Side-chain substitutions in a minibinder against a response regulator receiver protein

The target is a response regulator receiver protein from Bacteroidota, possibly a single domain of it. Its site combines helical side chains, a strand histidine and glycine-rich loops.

Target sequence: MNPLHILIIGRHQQIMETVVRLIESQRGWSAKGALTDDEAVALFQQENFDLVLIGGGVEETSEEKLKEVFLKKNPAVKIIRHYGGGSGLLFNEIHEAIAETSK

Starting binder, 94 residues: SLSPYDKAIKVLIKIIRKAKKEGKSTKEAIKLFKEAKKPKKPGSPYQYIADIFEEEIKKHPKADKKMFEIAENSKTAKEFMKKLNKYYDKVDNQ

Structure prediction before any mutation:
């Protein structure tokens, strides 16, 4: 099992706490949460993240700007958005994103 | 003002309380909550919250009693979520 360091970006304090806890309950995974775009950029510059998870409530314009900033610094980072009710459960979406690294 | 996510959590609390009265599980409550406001596209507050709670319940299948208790004793979305996070943080660190 490969370790993952995940940056979670959202807008709701208590939901962020739940998502971070759920992710860190997975063996080998760690997470940091950002509730603002400035926090997200600062964390991404200070630490090495394998995956960025953009959660519910994050504006489309923020998502676009953040992706541009992150990919400029680390073109290999995986960036996903968890829509809710879409293609799979939260952890399935993370597993699918990391499976693509074996190109 | 309350966020759309806080409003959705308040609806979830009501559905959990009703599920207890009807002898249903919290898993059944989450399913009903997810279906109560089914939007045309993904990304609604209801679907987002439902997905998170489905993972929580899957990880803690014996926590129904505690979730019902917290729902009954919480007046706001913030209070409900804080109590749940405190409880599950304790459970996850044992």
């Amino acid at each position: 099992m490969n370790p993952l360091h995940i940056l979670i970006i959202g807008r709701h304090q208590q939901i962020m706490e739940t998502v971070v806890r759920l992710i860190e309950s997975q063996r080998g995974w760690s997470a940091k949460g950002a509730l603002t775009d400035d926090e997200a950029v600062a964390l991404f510059q200070q630490e090495n993240f394998d995956l960025v998870l953009i959660g519910g409530g994050v504006e489309e314009t923020s998502e676009e700007k953040l992706k541009e900033v992150f990919l400029k610094k680390n073109p290999a980072v995986k960036i996903i958005r968890h829509y809710g009710g879409g293609s799979g459960l939260l952890f399935n979406e993370i597993h699918e994103a990391i499976a693509e690294t074996s190109k | 003002s309350l966020s759309p996510y806080d409003k959705a959590i308040k609806v979830l609390i009501k559905i959990i309380r009703k599920a207890k009265k009807e002898g249903k599980s919290t898993k059944e409550a989450i399913k009903l909550f997810k279906e109560a406001k089914k939007p045309k596209k993904p990304g609604s507050p209801y679907q987002y919250i439902a997905d998170i709670f489905e993972e929580e319940i899957k990880k803690h299948p014996k926590a129904d009693k505690k979730m019902f208790e917290i729902a009954e004793n919480s007046k706001t979305a913030k209070e409900f979520m804080k109590k749940l996070n405190k409880y599950y943080d304790k459970v996850d660190n044992q």

All structures and effects come from comparing computed models, not from measurement. Each variant is made from and compared with the reference, the best design so far.

Q47D changes a glutamine in binder helix 3 that lies against target G84 and G85. With this substitution, the binder is predicted to bind more tightly. Aspartate keeps both contacts, while binder D51 gains target L89 and binder E55 hydrogen-bonds to the backbone of target L90. A short acidic side chain may let the helix settle against this loop. The variant becomes the reference.

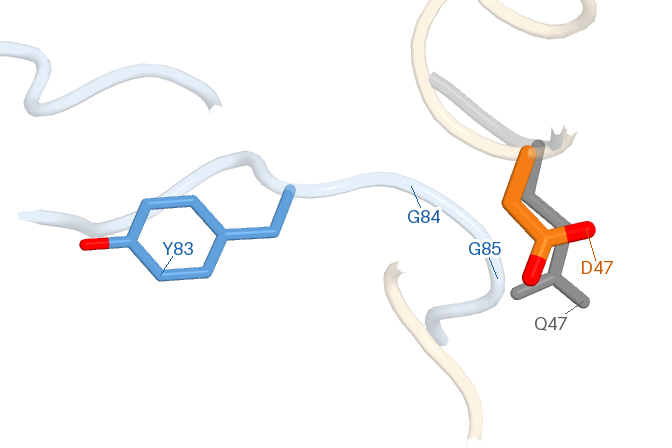
Q47D beside target Y83, G84 and G85, with the old side chain gray, the new one orange and target residues blue. Only one of the repeated predictions is pictured each time, with dashes for its possible hydrogen bonds; the description keeps to bonds found in a majority of the models.

D92E lengthens an aspartate in binder helix 5 that packs against target R21 and forms a salt bridge with it. As far as predicted binding goes, it is neutral, and the reference stays. Glutamate preserves both interactions, and binder D51 adds a hydrogen bond to target H82. The flexible arginine probably accommodates either length.

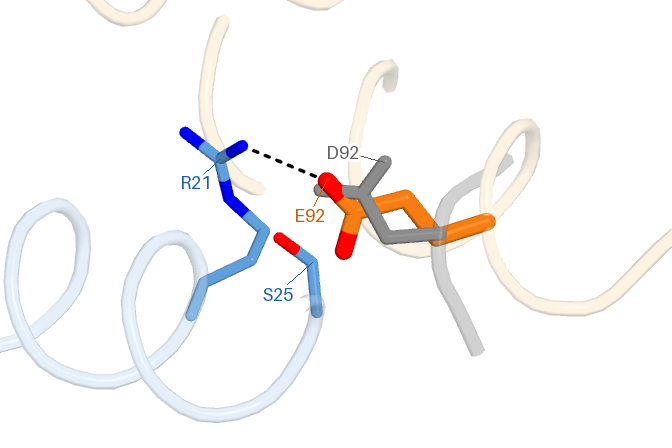
D92E with target R21 and S25.

D51V replaces a binder helix 3 aspartate that touches target H82, G84 and L89 and hydrogen-bonds to the G85 backbone. The prediction marks it as affinity-reducing, and it is dropped. Valine touches target H82, G84 and L90, but its side chain cannot make the hydrogen bond, which likely explains the loss.

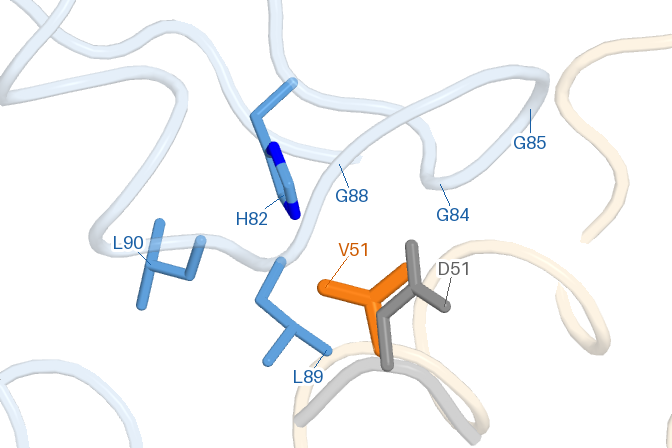
D51V with target H82, G84, G85, L89 and L90.

G43N adds a side chain to a binder loop glycine that only grazes target Y83 and G84. It has essentially no effect on modelled binding and is not kept. Asparagine rests against target Y83, a contact that apparently adds little.

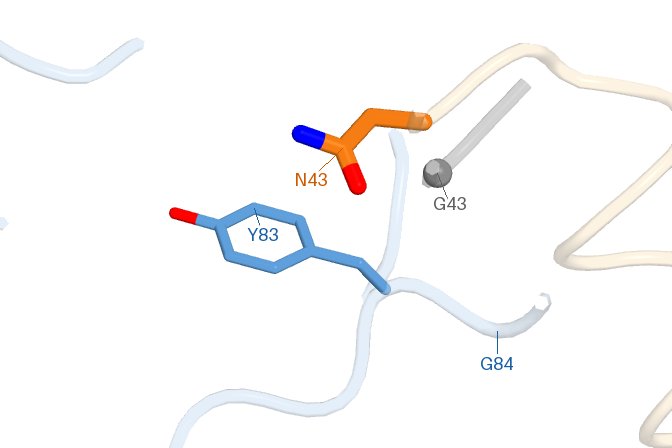
G43N with target Y83 and G84.

P42V alters the neighboring binder proline, which has no consistent contact with the target. With valine in place, the binder is expected to bind about as before, so proline stays. Valine reaches target G85, but a glycine probably offers it little surface to bury.

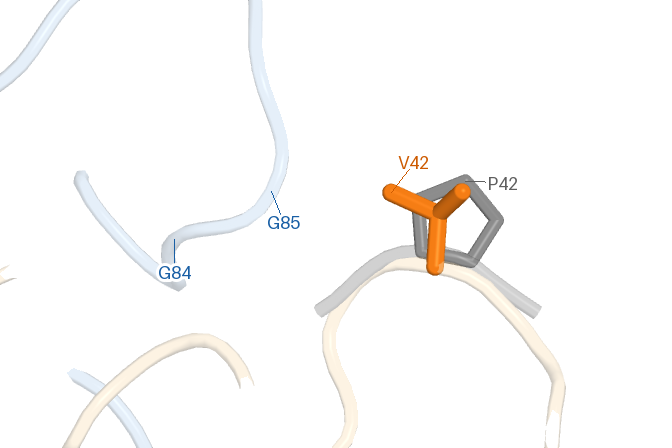
P42V with target G84 and G85.

I52L reshapes a binder helix 3 residue that sits against target T18 and V19. For predicted binding, it is beneficial. Leucine retains only V19, and binder E55 loses hydrogen bonds to the backbone of target L90 and F91. The contacts do not explain the gain, although leucine's greater preference for helices may contribute. The reference is now Q47D+I52L.

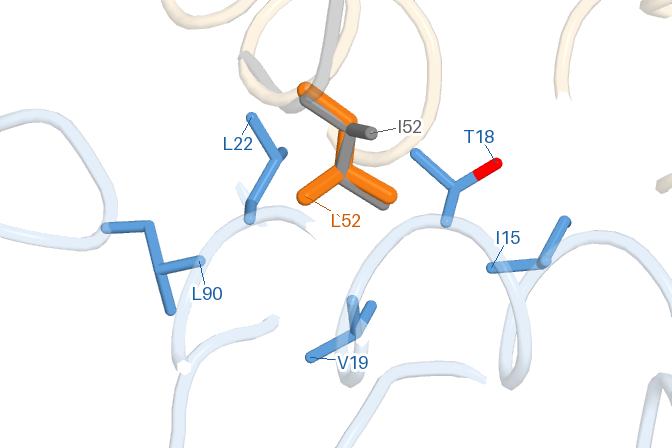
I52L with target I15, T18, V19, L22 and L90.

D47M puts methionine in place of the binder aspartate lying on target G84 and G85. It is classed as lowering computed affinity, and aspartate stays. Methionine touches only G85. Binder G43 and E55 gain hydrogen bonds to the target backbone, while binder N85 loses its packing against target T18. A long nonpolar chain seems poorly matched to the exposed backbone of this loop.

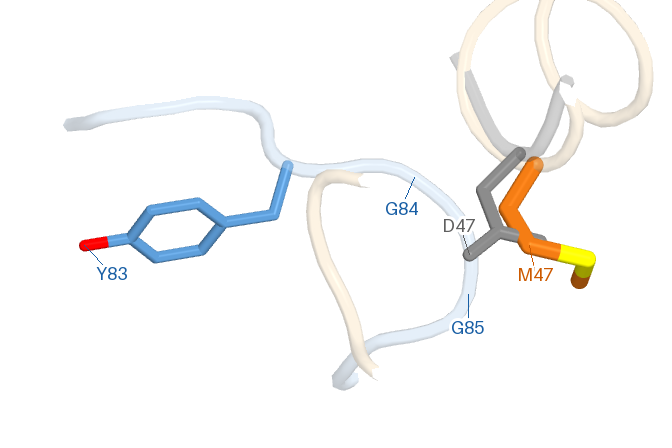
D47M with target Y83, G84 and G85.

Y5V replaces a binder helix 1 tyrosine that contacts target H12, I15, G56 and G57 and hydrogen-bonds to the G57 backbone. It greatly weakens predicted binding and is discarded. Valine keeps H12 and I15 but loses the glycines and the hydrogen bond, and binder Y48, E54 and M81 also lose packing. The tyrosine probably anchors the binder by spanning these parts of the site.

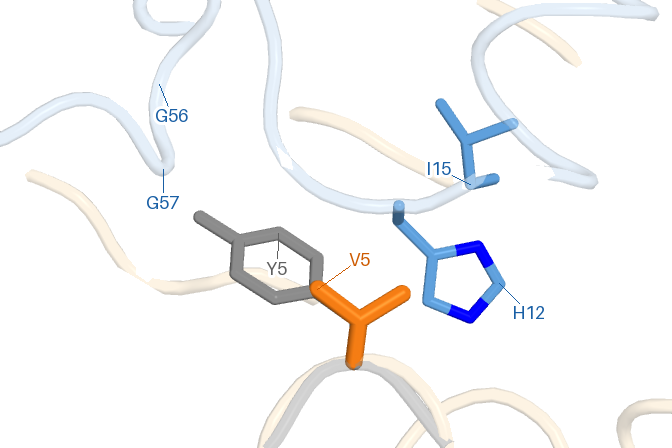
Y5V with target H12, I15, G56 and G57.

E55F exchanges a binder helix 3 glutamate lying among target L22, L89 and F91. Once it is made, the modelled binder holds the target far more loosely, so glutamate stays. Phenylalanine keeps L22 and F91 but not L89. Binder D51 also loses target L89, and binder Y48 loses target G55 and Y83. Despite its hydrophobic surroundings, the rigid ring may displace the helix.

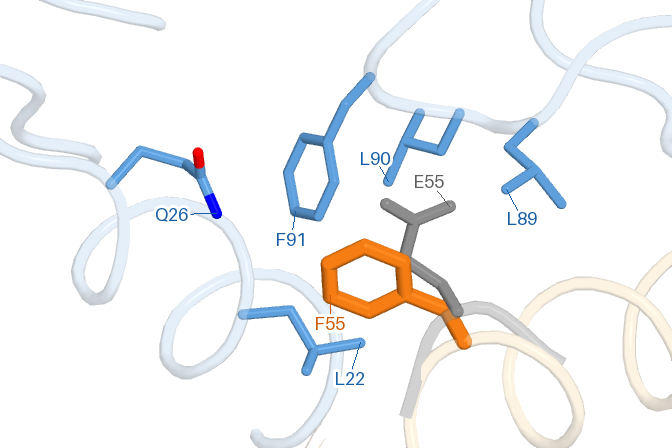
E55F with target L22, Q26, L89, L90 and F91.

D47E extends the binder aspartate against target G84 and G85 by a methylene group. In terms of computed binding, it is detrimental and is not retained. Glutamate touches both glycines, but binder N85 again loses its packing on target T18. Since aspartate outperforms glutamine, methionine and glutamate, charge alone seems insufficient and short length appears to matter.

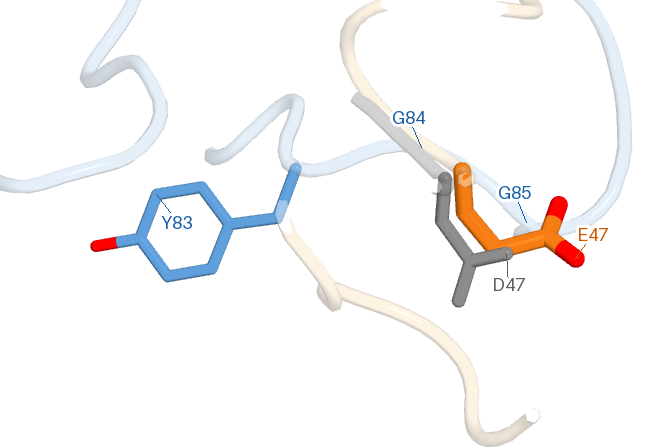
D47E with target Y83, G84 and G85.

Y5H places a smaller aromatic ring where the binder tyrosine spans target H12, I15, G56 and G57. The predicted effect is strongly affinity-reducing, and tyrosine stays. Histidine touches only I15 and lacks the hydrogen bond to G57. Together with Y5V, this suggests a need for tyrosine's reach and hydroxyl, though neither variant separates the two.

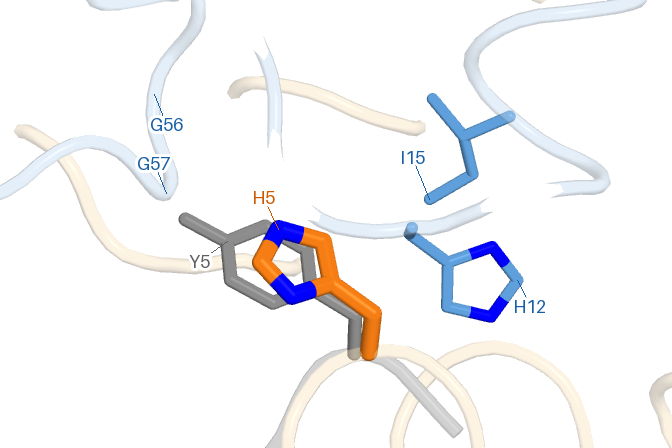
Y5H with target H12, I15, G56 and G57.

Y88L replaces a binder helix 5 tyrosine that leans on target R21. It leaves predicted binding about the same and is not carried forward. Leucine still meets R21, binder E56 takes over from N85 in packing against target T18, and binder G43 gains a backbone hydrogen bond to target G84. An aromatic ring appears dispensable here.

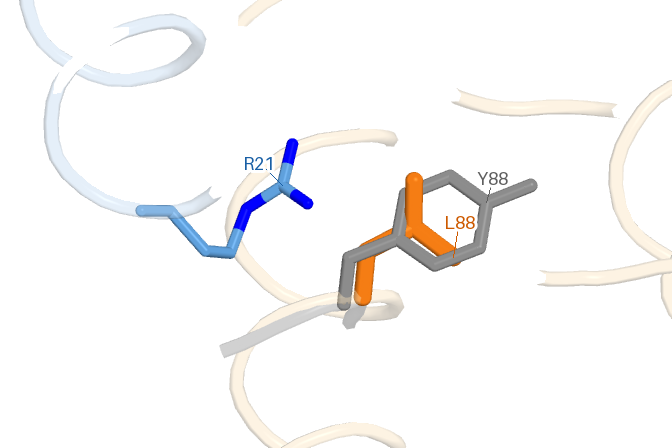
Y88L with target R21.

M81Y changes a binder helix 5 methionine in contact with target Q14 and I15. Carrying this substitution, the binder is predicted to bind much more loosely, and the reference stands. Tyrosine touches the same residues, so the contacts give no explanation. A bulky ring may fit poorly where a flexible chain can adapt.

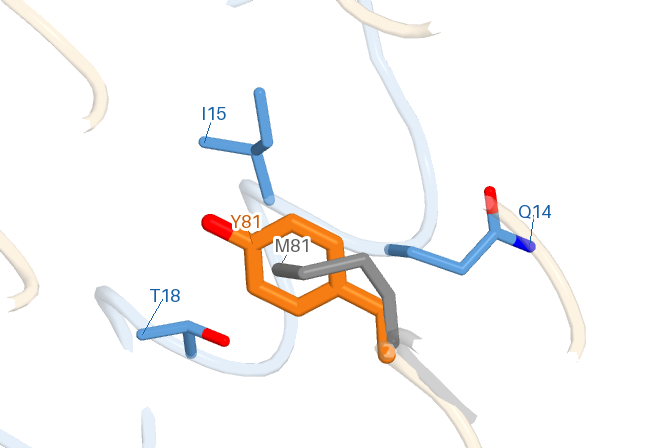
M81Y with target Q14, I15 and T18.

G43D introduces a charge at the binder glycine that skims target Y83 and G84. Where modelled binding is concerned, it is unfavorable, and glycine remains. Aspartate touches target Y83, hydrogen-bonds to the G57 backbone and forms a salt bridge with target R81. However, binder Y48, E54 and M81 lose target Y83, L89 and I15, respectively. Because asparagine is tolerated, the charged interactions may be pulling the binder out of position.

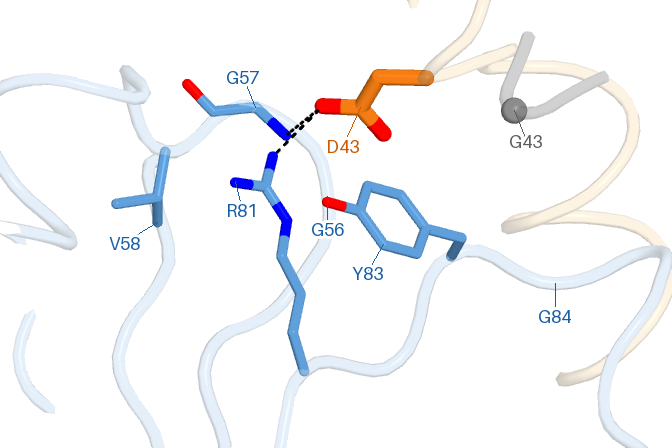
G43D with target G57, R81, Y83 and G84.

Y88W enlarges the binder ring resting on target R21. The models class it as affinity-reducing, and it is set aside. Tryptophan keeps R21, and binder L52 and E56 gain packing, but binder M81 and N85 no longer pack against target I15 and T18, respectively. Given that leucine is tolerated, the extra bulk may shift helix 5.

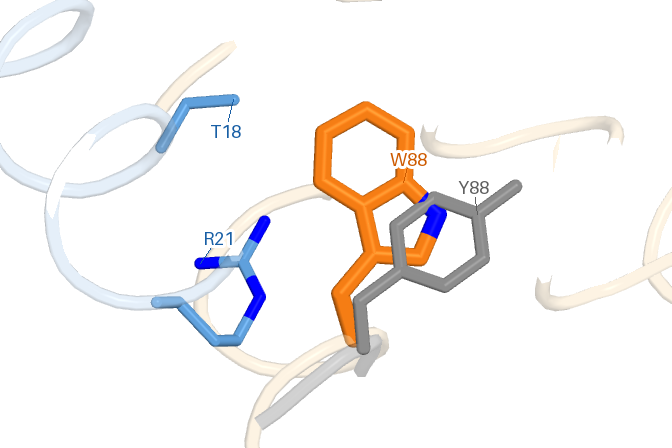
Y88W with target T18 and R21.

Y48I replaces a binder helix 3 tyrosine seated among target I15, G55, G56, H82 and Y83. It weakens predicted binding and is not kept. Isoleucine only brushes G56, H82 and Y83. New hydrogen bonds form elsewhere, but binder D51 loses its bond to target G85, and binder Y5 and M81 lose some packing. The shorter, branched side chain probably leaves this hollow underfilled.

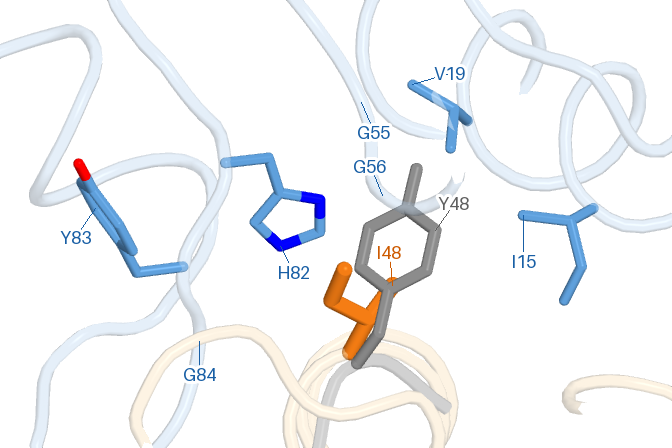
Y48I with target I15, G55, G56, H82 and Y83.

The best design overall is Q47D+I52L. It is predicted to bind far better than the starting binder, and its interface is modelled with confidence.

Final binder: SLSPYDKAIKVLIKIIRKAKKEGKSTKEAIKLFKEAKKPKKPGSPYDYIADLFEEEIKKHPKADKKMFEIAENSKTAKEFMKKLNKYYDKVDNQ

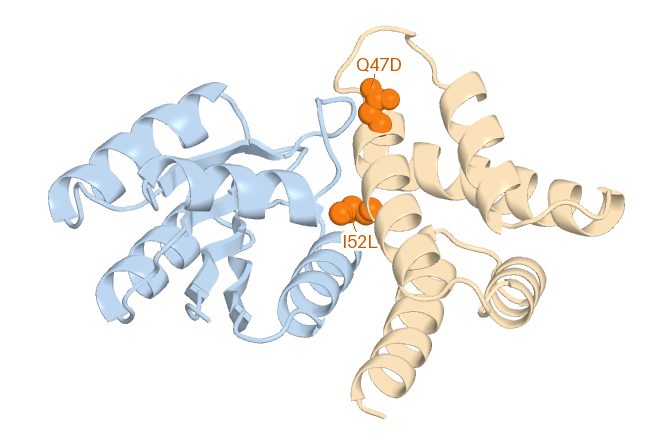
The final complex, with the target pale blue, the binder pale orange and the Q47D+I52L side chains as orange spheres.

The predictions favor tyrosines at binder positions 5 and 48, reaching from target I15 to the G55–G57 loop. Along the target loop around G84 and G85, they favor aspartate at binder positions 47 and 51, the latter accepting a backbone hydrogen bond. They also prefer binder L52 against target V19, binder E55 among target L22, L89 and F91, and the flexible binder M81 beside target Q14 and I15. There is more latitude around target R21, where binder position 88 accepts tyrosine or leucine and position 92 either acid.

In the binder, the predictions argue against shrinking Y5 or Y48, lengthening D47, replacing D51 with a nonpolar residue such as valine, placing aromatic rings at 55 or 81, enlarging Y88, and putting aspartate at 43. Added contacts from the binder loop at 42 and 43 bring no predicted gain in the variants tried.